Nanobody rounds against a tail tube GTA-gp10-like protein

The target is a tail tube GTA-gp10-like protein from Hyphomicrobiales, possibly one domain of it, and the binder is a nanobody. Each chain is numbered sequentially.

Target sequence: MSTLSVNGARGEVALRVGGVDLVIAAEIGRLAAVSTALECKSFIDLYQRLLGAEVAATMAAIQHLTVKGDAGQAVQELRLTDFTACKNAFTAALMHHVGEDAGKDAAVKEGETATKKSPSPSETG

Starting binder, the first current lead: QVQLAESGGGLVQAGGSLRLSCAASGRTSSIFLMGWFRQAPGKERDFVAGITVSSGNAYYADSVKGRFTITRDNYKNTLYLQMDSLKPEDTAVYYCKGPVYIPALDRGIGVWGQGTLVTVSS

A model of the two together, with the target as the first chain:
Amino acid sequence: MSTLSVNGARGEVALRVGGVDLVIAAEIGRLAAVSTALECKSFIDLYQRLLGAEVAATMAAIQHLTVKGDAGQAVQELRLTDFTACKNAFTAALMHHVGEDAGKDAAVKEGETATKKSPSPSETG
Amino acid sequence: QVQLAESGGGLVQAGGSLRLSCAASGRTSSIFLMGWFRQAPGKERDFVAGITVSSGNAYYADSVKGRFTITRDNYKNTLYLQMDSLKPEDTAVYYCKGPVYIPALDRGIGVWGQGTLVTVSS
């Protein structure tokens, strides 16, 4: 067992595809890589394609959102029966990450405006 | 701007049921996801369930599948969480979240409610 720990505070989500265990996260840089691979017109286009689990979007998401596990093998083993699990994992990952700073924000964001709040119950409107 | 308000929390015995509501107001057309998180004392906030606004597809954490049901009333812009077969480990503050897409920024932001307490006694 095991072996892949899931850090929910960082928005990590478990996903099993075929026989492969993965951990994914929808960090902004990873989402940007998916968007580029799919040639999305906007992040809302990207969000909707992931939430609908389109075949190409699902494959790109497995490749770029995976933080632990063998993404390449998972894409090779992807079957139609896995698409519901992928859709669920992508939704959970987006729910965690959209508007949420995952762990590394303080190290990176010194010069940027602080328009978004940290993950407290009182949020930006 | 979008505002979310939860209600329906309370004290219930194990095996019981509660229904939570999350009313959305303001520029609700910019919401593309809605969902519930929960936070038990001393623990991180965990995903419970989510629903896509456009398709109504619902998604659940493994710990609540088969016991909780998320639905949304598009006309009222209200999200519901029906919680059945409640267990003491379901005790938490439950938060509604509605990620909002901001076209000028080409990104989403998270909008949270203030939370509603659910206590499940054994």

Every structure and every verdict on binding here is computed from a model of the interface; none is measured.

1. With A58L, D106Y and G110D, the overall complex is predicted to be far more loosely bound, so the starting design stays the current lead. A58 sits in CDR2 and only grazes the target's N88. D106 and G110 are in CDR3. D106 does the most work: it packs against the target's S42 and F43, and its side chain hydrogen-bonds to the backbone of F43. G110 lies lightly against V98, G99 and E123. The model finds no reliable placement for the variant, so there are no new contacts to read. Tyrosine lacks aspartate's charge and is much larger, which may cost the F43 bond, but the three mutations can't be separated.

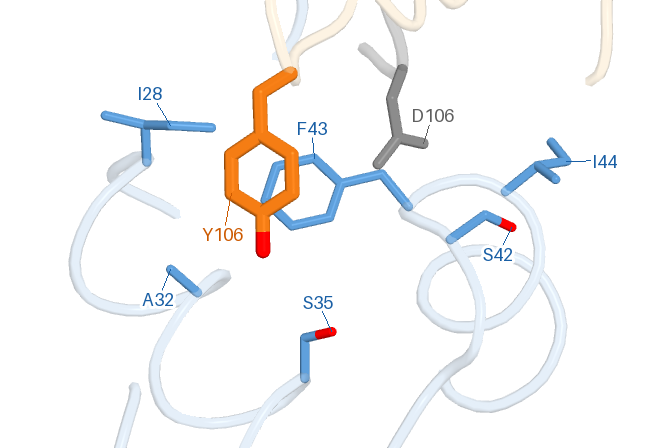
Close-up of D106Y laid onto the earlier design's pose, old side chain gray, new one orange and target residues blue, including S42, F43 and I44. Here and below, any dashes link polar atoms that lie close in one sampled model; the text counts only contacts that most of the models share.

2. The thing to know about R107P and I109M is that together they are predicted to weaken the interaction with the target severely. The current lead is unchanged. Both positions are in CDR3 and both make only light contact: R107 with the target's F43 and Y47, I109 with V98 and G99. The variant has no trustworthy pose. Proline stiffens a backbone, so R107P may disturb the loop, though the contacts can't confirm this or say which mutation matters more.

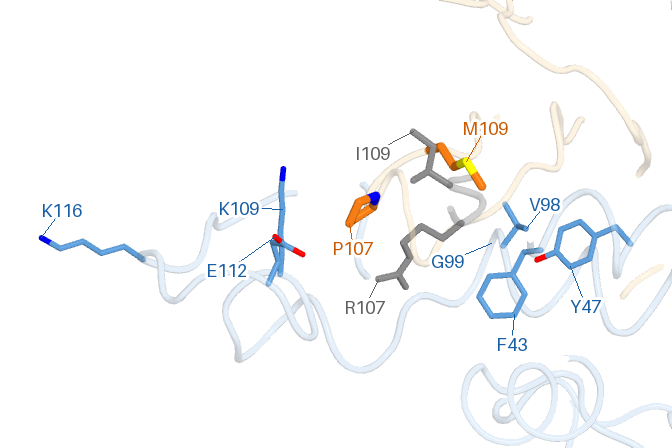
Close-up of R107P and I109M, with target residues F43, Y47, V98 and G99 among those drawn.

3. The binder with Y59R, P99L and G110A is predicted to outbind the current lead, and all three mutations are carried forward. In CDR2, Y59 packs on the target's N88 and T91. R59 keeps both, reaches K87 as well and hydrogen-bonds to N88, even though it sits near K87's like charge. In CDR3, L99 keeps P99's packing on M95 and V98 and adds L94, while A110 touches the target as lightly as G110 did. The pose shifts: L33 gains T91, but F32 loses V98 and K97 loses its bond to V98's backbone. Arginine's longer, polar side chain probably helps at 59, but the gain belongs to the trio.

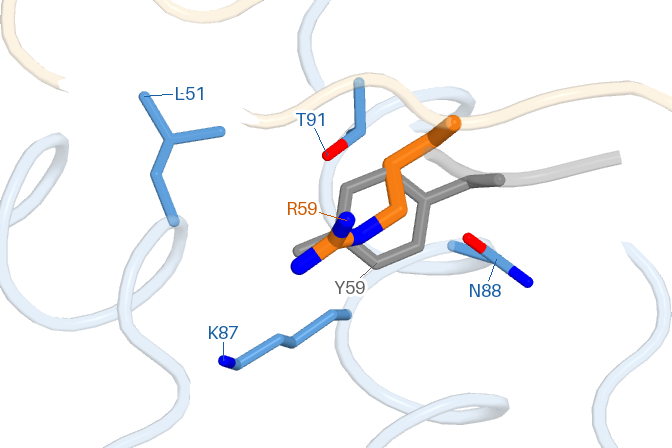
Close-up of Y59R, with target residues L51, K87, N88 and T91.

4. With R59Y, L99Y and Y101M, the overall complex is predicted to be far more loosely bound, and the current lead stands. R59 supplies the hydrogen bond to the target's N88, and L99 packs on L94, M95 and V98. Y101, also in CDR3, packs on F43 and I44. The variant settles into no dependable pose. Y101M swaps an aromatic ring for a flexible chain against a partly aromatic patch, a plausible loss, but the blame can't be divided among the three.

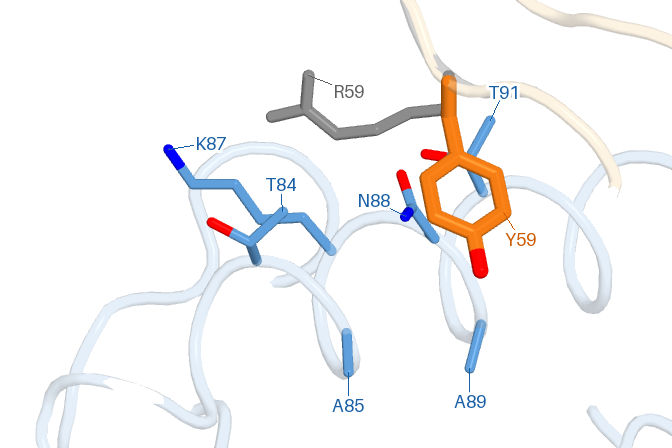
Close-up of R59Y laid onto the earlier design's pose, with target residues K87, N88 and T91 among those drawn.

5. The thing to know about F32E and K97Y is that the pair is predicted to weaken the interaction with the target drastically. Neither is kept. F32, in CDR1, packs on the target's I44 and Y47. K97, in CDR3, packs on M95, bonds to its backbone and forms a salt bridge with E100. No new pose can be relied on. The likely reason is charge: glutamate puts one on a greasy patch, while tyrosine removes the one that pairs with E100.

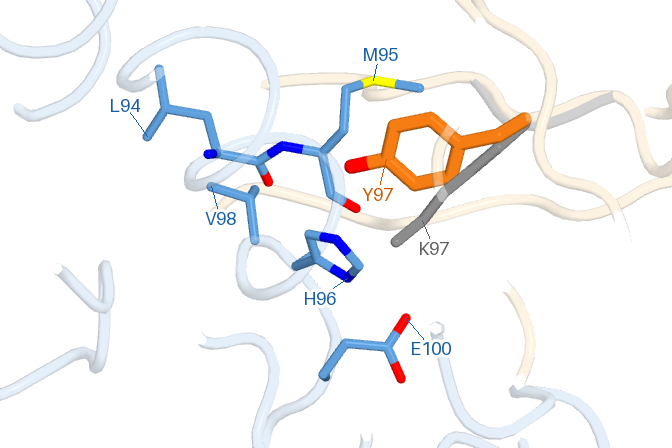
Close-up of K97Y laid onto the earlier design's pose, with target residues M95, V98 and E100 among those drawn.

6. The binder with I102H, D106L and A110S is predicted to underperform the current lead by a wide margin, so the lead stays. All three positions are in CDR3. I102 has no lasting contact with the target, and A110 only brushes V98, G99 and E100. D106 holds S42 and F43, including the bond to F43's backbone. The variant's pose is too uncertain to read. Leucine can't make a side-chain hydrogen bond, so D106L may well contribute, but nothing isolates it.

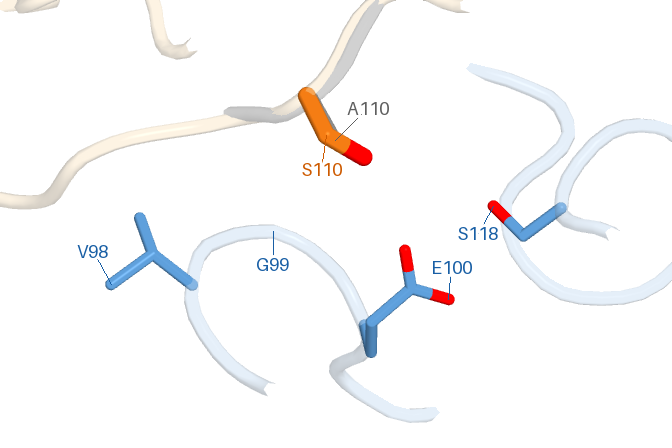
Close-up of A110S laid onto the earlier design's pose, with target residues V98, G99, E100 and S118.

7. With I102L and D106E, the overall complex is predicted to be much more loosely bound, and the current lead is retained. I102 still has no steady partner on the target, whereas D106 is anchored to S42 and F43. D106E keeps the negative charge but lengthens the side chain, which may spoil the fit at F43. With no confident placement, that remains a guess, and I102L may also play a part.

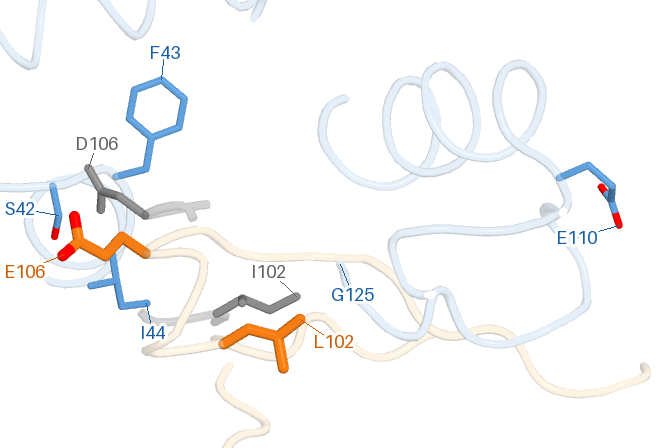
Close-up of I102L and D106E, with target residues S42, F43 and I44 among those drawn.

8. The thing to know about G35L and A110K is that they are predicted to weaken the interaction with the target greatly. The current lead is kept. G35, in CDR1, lightly touches the target's M95, and A110 touches V98, G99 and E100. Lysine might be expected to suit E100, yet the model offers no stable pose in which to see such a pairing. Both replacements are far bulkier than the originals, so crowding is a reasonable suspicion, unproven for either one.

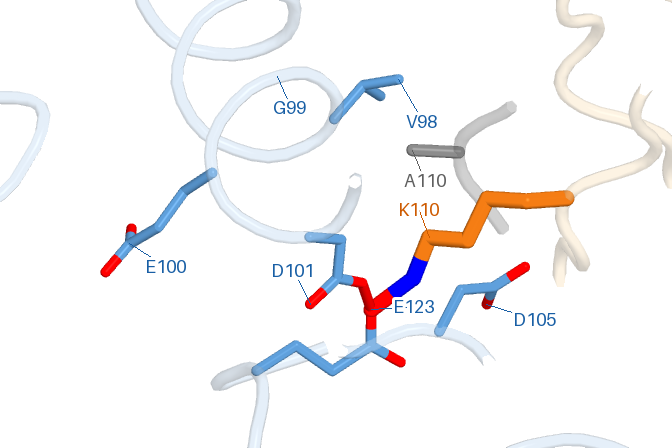
Close-up of A110K, with target residues V98, G99 and E100 among those drawn.

9. The binder with R59Y and A110G is predicted to underperform the current lead, plainly but less drastically than in round 8. The lead stays. This time the pose is readable. Y59 only skims the target's N88, where R59 packs on K87, N88 and T91 and hydrogen-bonds to N88. G110 keeps a light touch on G99 alone, and E44, in the framework, no longer packs on A9. The loss of arginine's reach and hydrogen bond is the likeliest cause, with A110G a possible contributor.

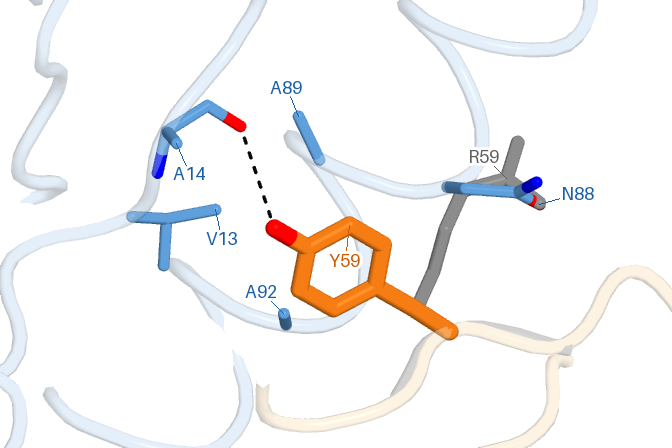
Close-up of R59Y, the old binder laid onto the new pose, with target residues N88, A89 and A92 among those drawn.

10. With D106T and I109R, the overall complex is predicted to be far more loosely bound, and neither mutation is kept. D106 gives up its place against the target's S42 and F43; I109 has only a light contact with V98 and G99 to lose. Threonine is polar but uncharged and may not replace aspartate's bond to F43's backbone. The new pose is unreliable, so the contacts don't settle how much I109R adds.

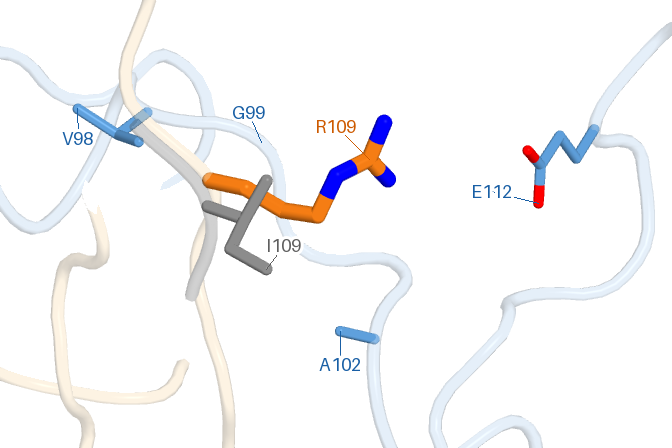
Close-up of I109R, with target residues V98, G99, A102 and E112.

11. The thing to know about I102M and A110L is that the pair is predicted to weaken the interaction with the target, by a plain margin. The current lead stays. M102 finds no steady contact, as with I102. L110 actually packs on more of the target: M95, H97 and V98. The pose shifts, however. E44 gains packing on G8 and a bond to its backbone, and F47 trades M95 for T91, while L99 loses L94 and K97 loses its salt bridge with E100. That lost charge pairing may outweigh the added greasy contact.

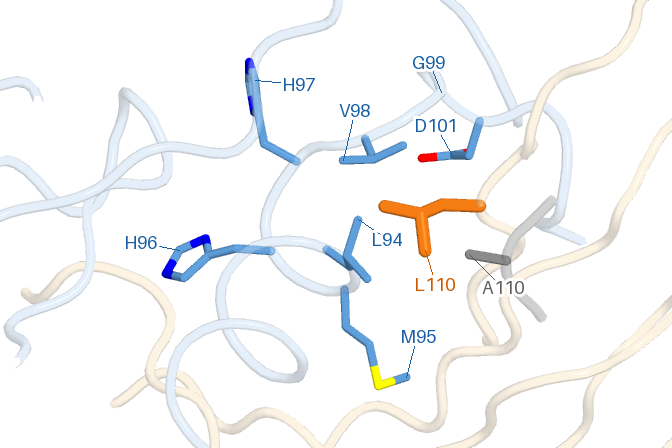
Close-up of A110L, with target residues M95, H97, V98 and G99 among those drawn.

12. The binder with T52V and G108A is predicted to outbind the current lead by a large margin, and both mutations are carried forward. V52, in CDR2, packs on the target's L51 just as T52 did. In CDR3, G108's backbone hydrogen bond to Y47 gives way to packing by A108 on the same residue. Elsewhere, R59 now bonds to T91 and to L51's backbone, and Y60's backbone bonds to N88; L99 loses L94. Valine is close to threonine in size but nonpolar, which may suit L51. The two mutations' shares remain unknown.

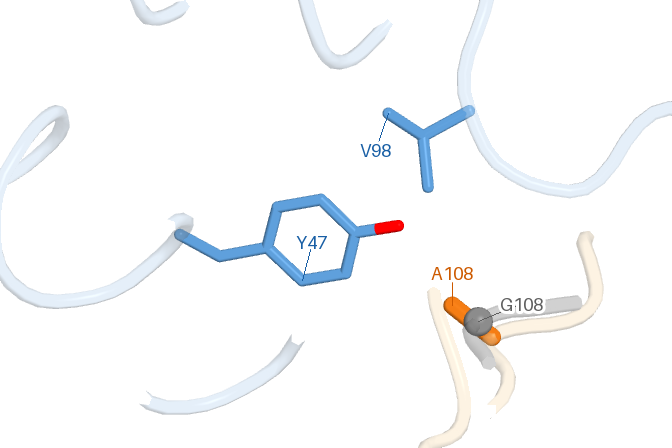
Close-up of G108A, with target residues Y47 and V98.

13. With N57E and I109N, the overall complex is predicted to be more tightly bound, and both mutations join the current lead. N57, in CDR2, has no steady contact, whereas E57 forms a salt bridge with the target's K87. N109 touches G99 as lightly as I109 did. R59 now lies near K87's like charge and stops packing on N88. Opposite charges at E57 and K87 offer the clearest explanation, though I109N came along with it.

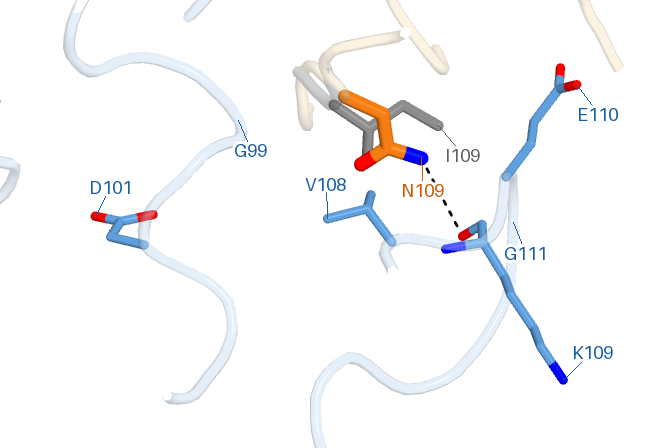
Close-up of I109N, with target residues G99, D101 and V108 among those drawn.

14. The thing to know about E57N and R59Y is that together they are predicted to weaken the interaction with the target severely. The current lead holds. N57 loses the salt bridge with the target's K87. Y59 still packs on K87, N88 and T91 but makes none of R59's hydrogen bonds to T91 and to the backbones of L51 and K87. E44 also loses G8, F47 loses T91, and Y60's backbone bond to N88 goes; A108's packing on Y47 returns. Lost polar and charged contacts probably outweigh the packing that survives.

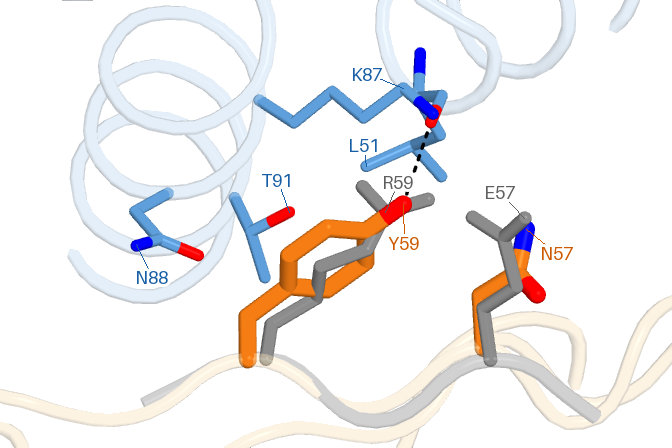
Close-up of E57N and R59Y, with target residues L51, K87, N88 and T91.

15. The binder with R59F and A110S is predicted to underperform the current lead by a wide margin, so neither is kept. F59 packs on the target's K87, N88 and T91 but can't make side-chain hydrogen bonds, and all of R59's disappear. S110 keeps G99 and bonds to E100, with no visible benefit overall. The pose shifts: F32 swaps I44 for F43, its backbone bonds to Y47, and F47 gains H96, but L33 loses L51 and E44 loses G8. Missing polar contacts at 59 are the likely problem.

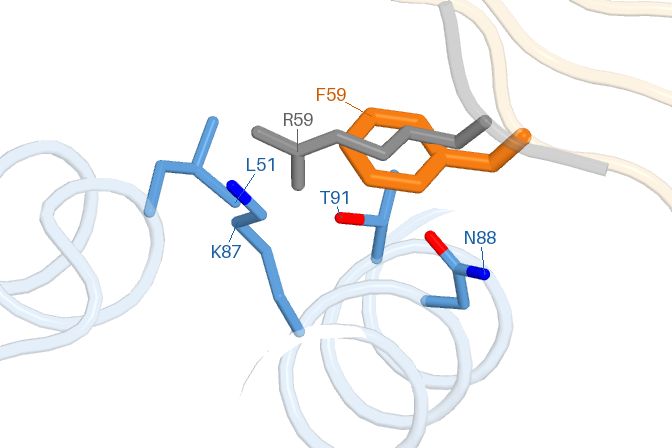
Close-up of R59F, with target residues L51, K87, N88 and T91.

16. With R59G and L105Y, the overall complex is predicted to be far more loosely bound, and the current lead stays. Glycine has no side chain to work with, so G59 merely grazes the target's N88. Y105, in CDR3, is as free of steady contacts as L105. Farther away, E100 loses both its salt bridge with K97 and its hydrogen bond with W112. The emptied spot at 59 is the more visible cause, but L105Y can't be cleared.

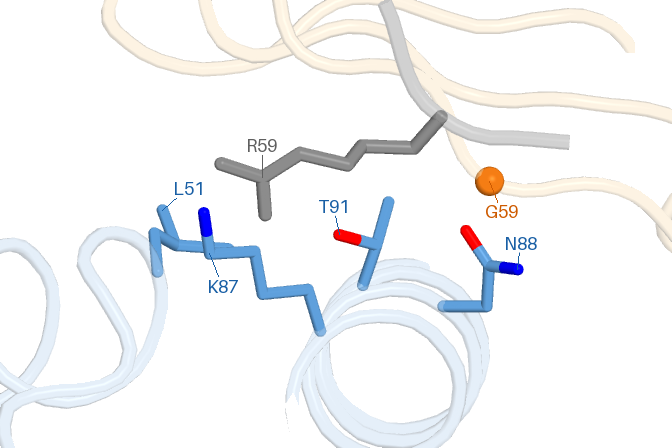
Close-up of R59G, with target residues L51, K87, N88 and T91.

17. The thing to know about F32L, I102Y and D106E is that the trio is predicted to weaken the interaction with the target, plainly rather than drastically. None is kept. L32 holds I44 but loses Y47 and L51, which F32 also covers. Y102 still finds no steady contact. E106 just brushes S42 and F43, without aspartate's bond to F43's backbone, and L33 loses T91. Leucine is smaller than phenylalanine and has no ring, so reduced coverage is a fair inference, shared with the change at 106.

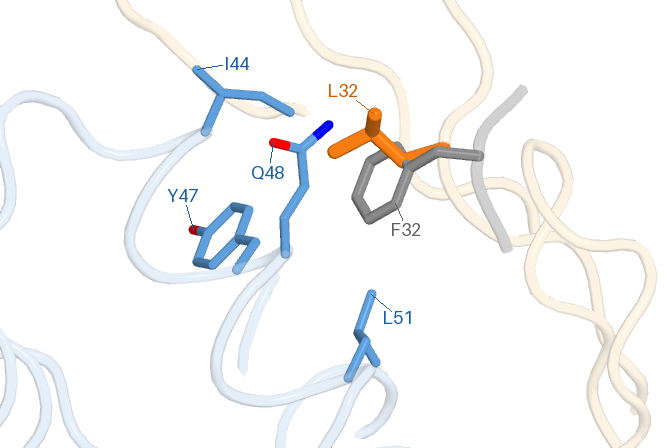
Close-up of F32L, with target residues I44, Y47, Q48 and L51.

18. The binder with V52L, L105R and D106H is predicted to underperform the current lead, again by a plain margin, so the lead stays. L52 is bigger than V52 yet touches the target's L51 only lightly. R105 makes no steady contact. H106 grazes F43 and loses the backbone bond. K97 gains a bond to V98's backbone but loses its salt bridge with E100, and W112's bond to E100 goes too. Weaker anchoring at 106 and E100 fits the result, without ranking the three mutations.

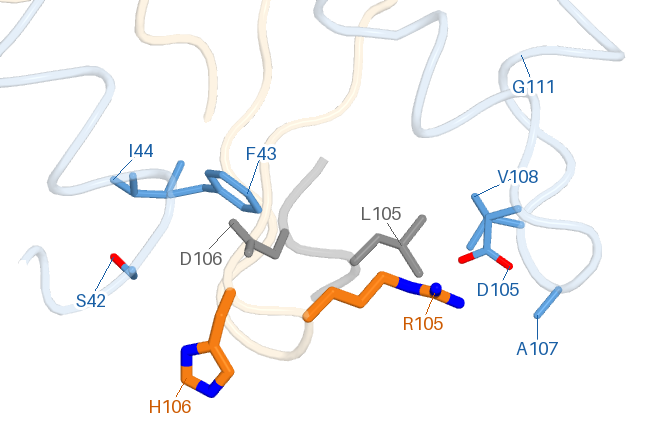
Close-up of L105R and D106H, with target residues S42, F43 and I44 among those drawn.

The best design overall is the lead from round 13, carrying T52V, N57E, Y59R, P99L, G108A, I109N and G110A. It is predicted to bind far better than the start.

Final binder: QVQLAESGGGLVQAGGSLRLSCAASGRTSSIFLMGWFRQAPGKERDFVAGIVVSSGEARYADSVKGRFTITRDNYKNTLYLQMDSLKPEDTAVYYCKGLVYIPALDRANAVWGQGTLVTVSS

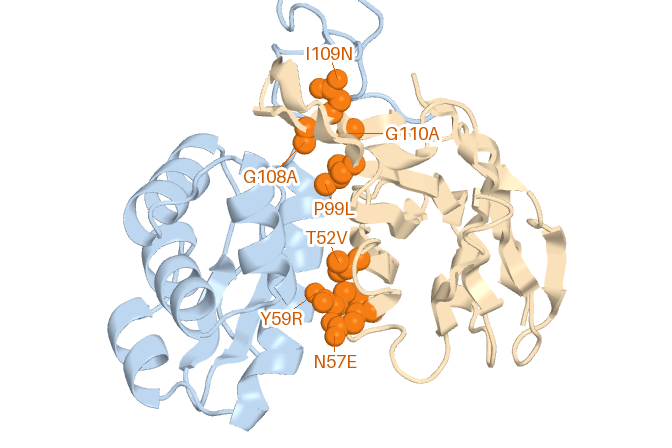
The whole final complex, target pale blue and binder pale orange, with the side chains that differ from the start as orange spheres.

What this target wants from a binder

The predictions favor a greasy centre ringed by specific polar contacts. F32, L33, F37, F47, V52, L99 and Y101 cover the target's nonpolar surface around I44, Y47, L51 and M95. Position 32 seems to want a large aromatic ring, since glutamate and leucine both appear in losing sets. At 52, a compact nonpolar side chain looks better than a longer one.

Around that centre, charge and hydrogen bonding matter. Arginine is favored at 59: tyrosine, phenylalanine and glycine all sit in weaker variants. Glutamate at 57 pairs with the target's K87, and lysine at 97 pairs with E100. Aspartate at 106 looks hard to replace, as tyrosine, leucine, glutamate, threonine and histidine all coincide with losses.

Small residues are the safer choice at 110, where alanine is in the best design and larger side chains fare badly, though serine and glycine also appear in losing sets. Positions 102 and 105 make no steady contact, so changes there offer little visible reward.

What to avoid, then, is giving up the contacts with F43, K87 or E100 for extra bulk. Every round combines mutations, so these are preferences rather than proven single effects, and only an experiment can show whether the design binds.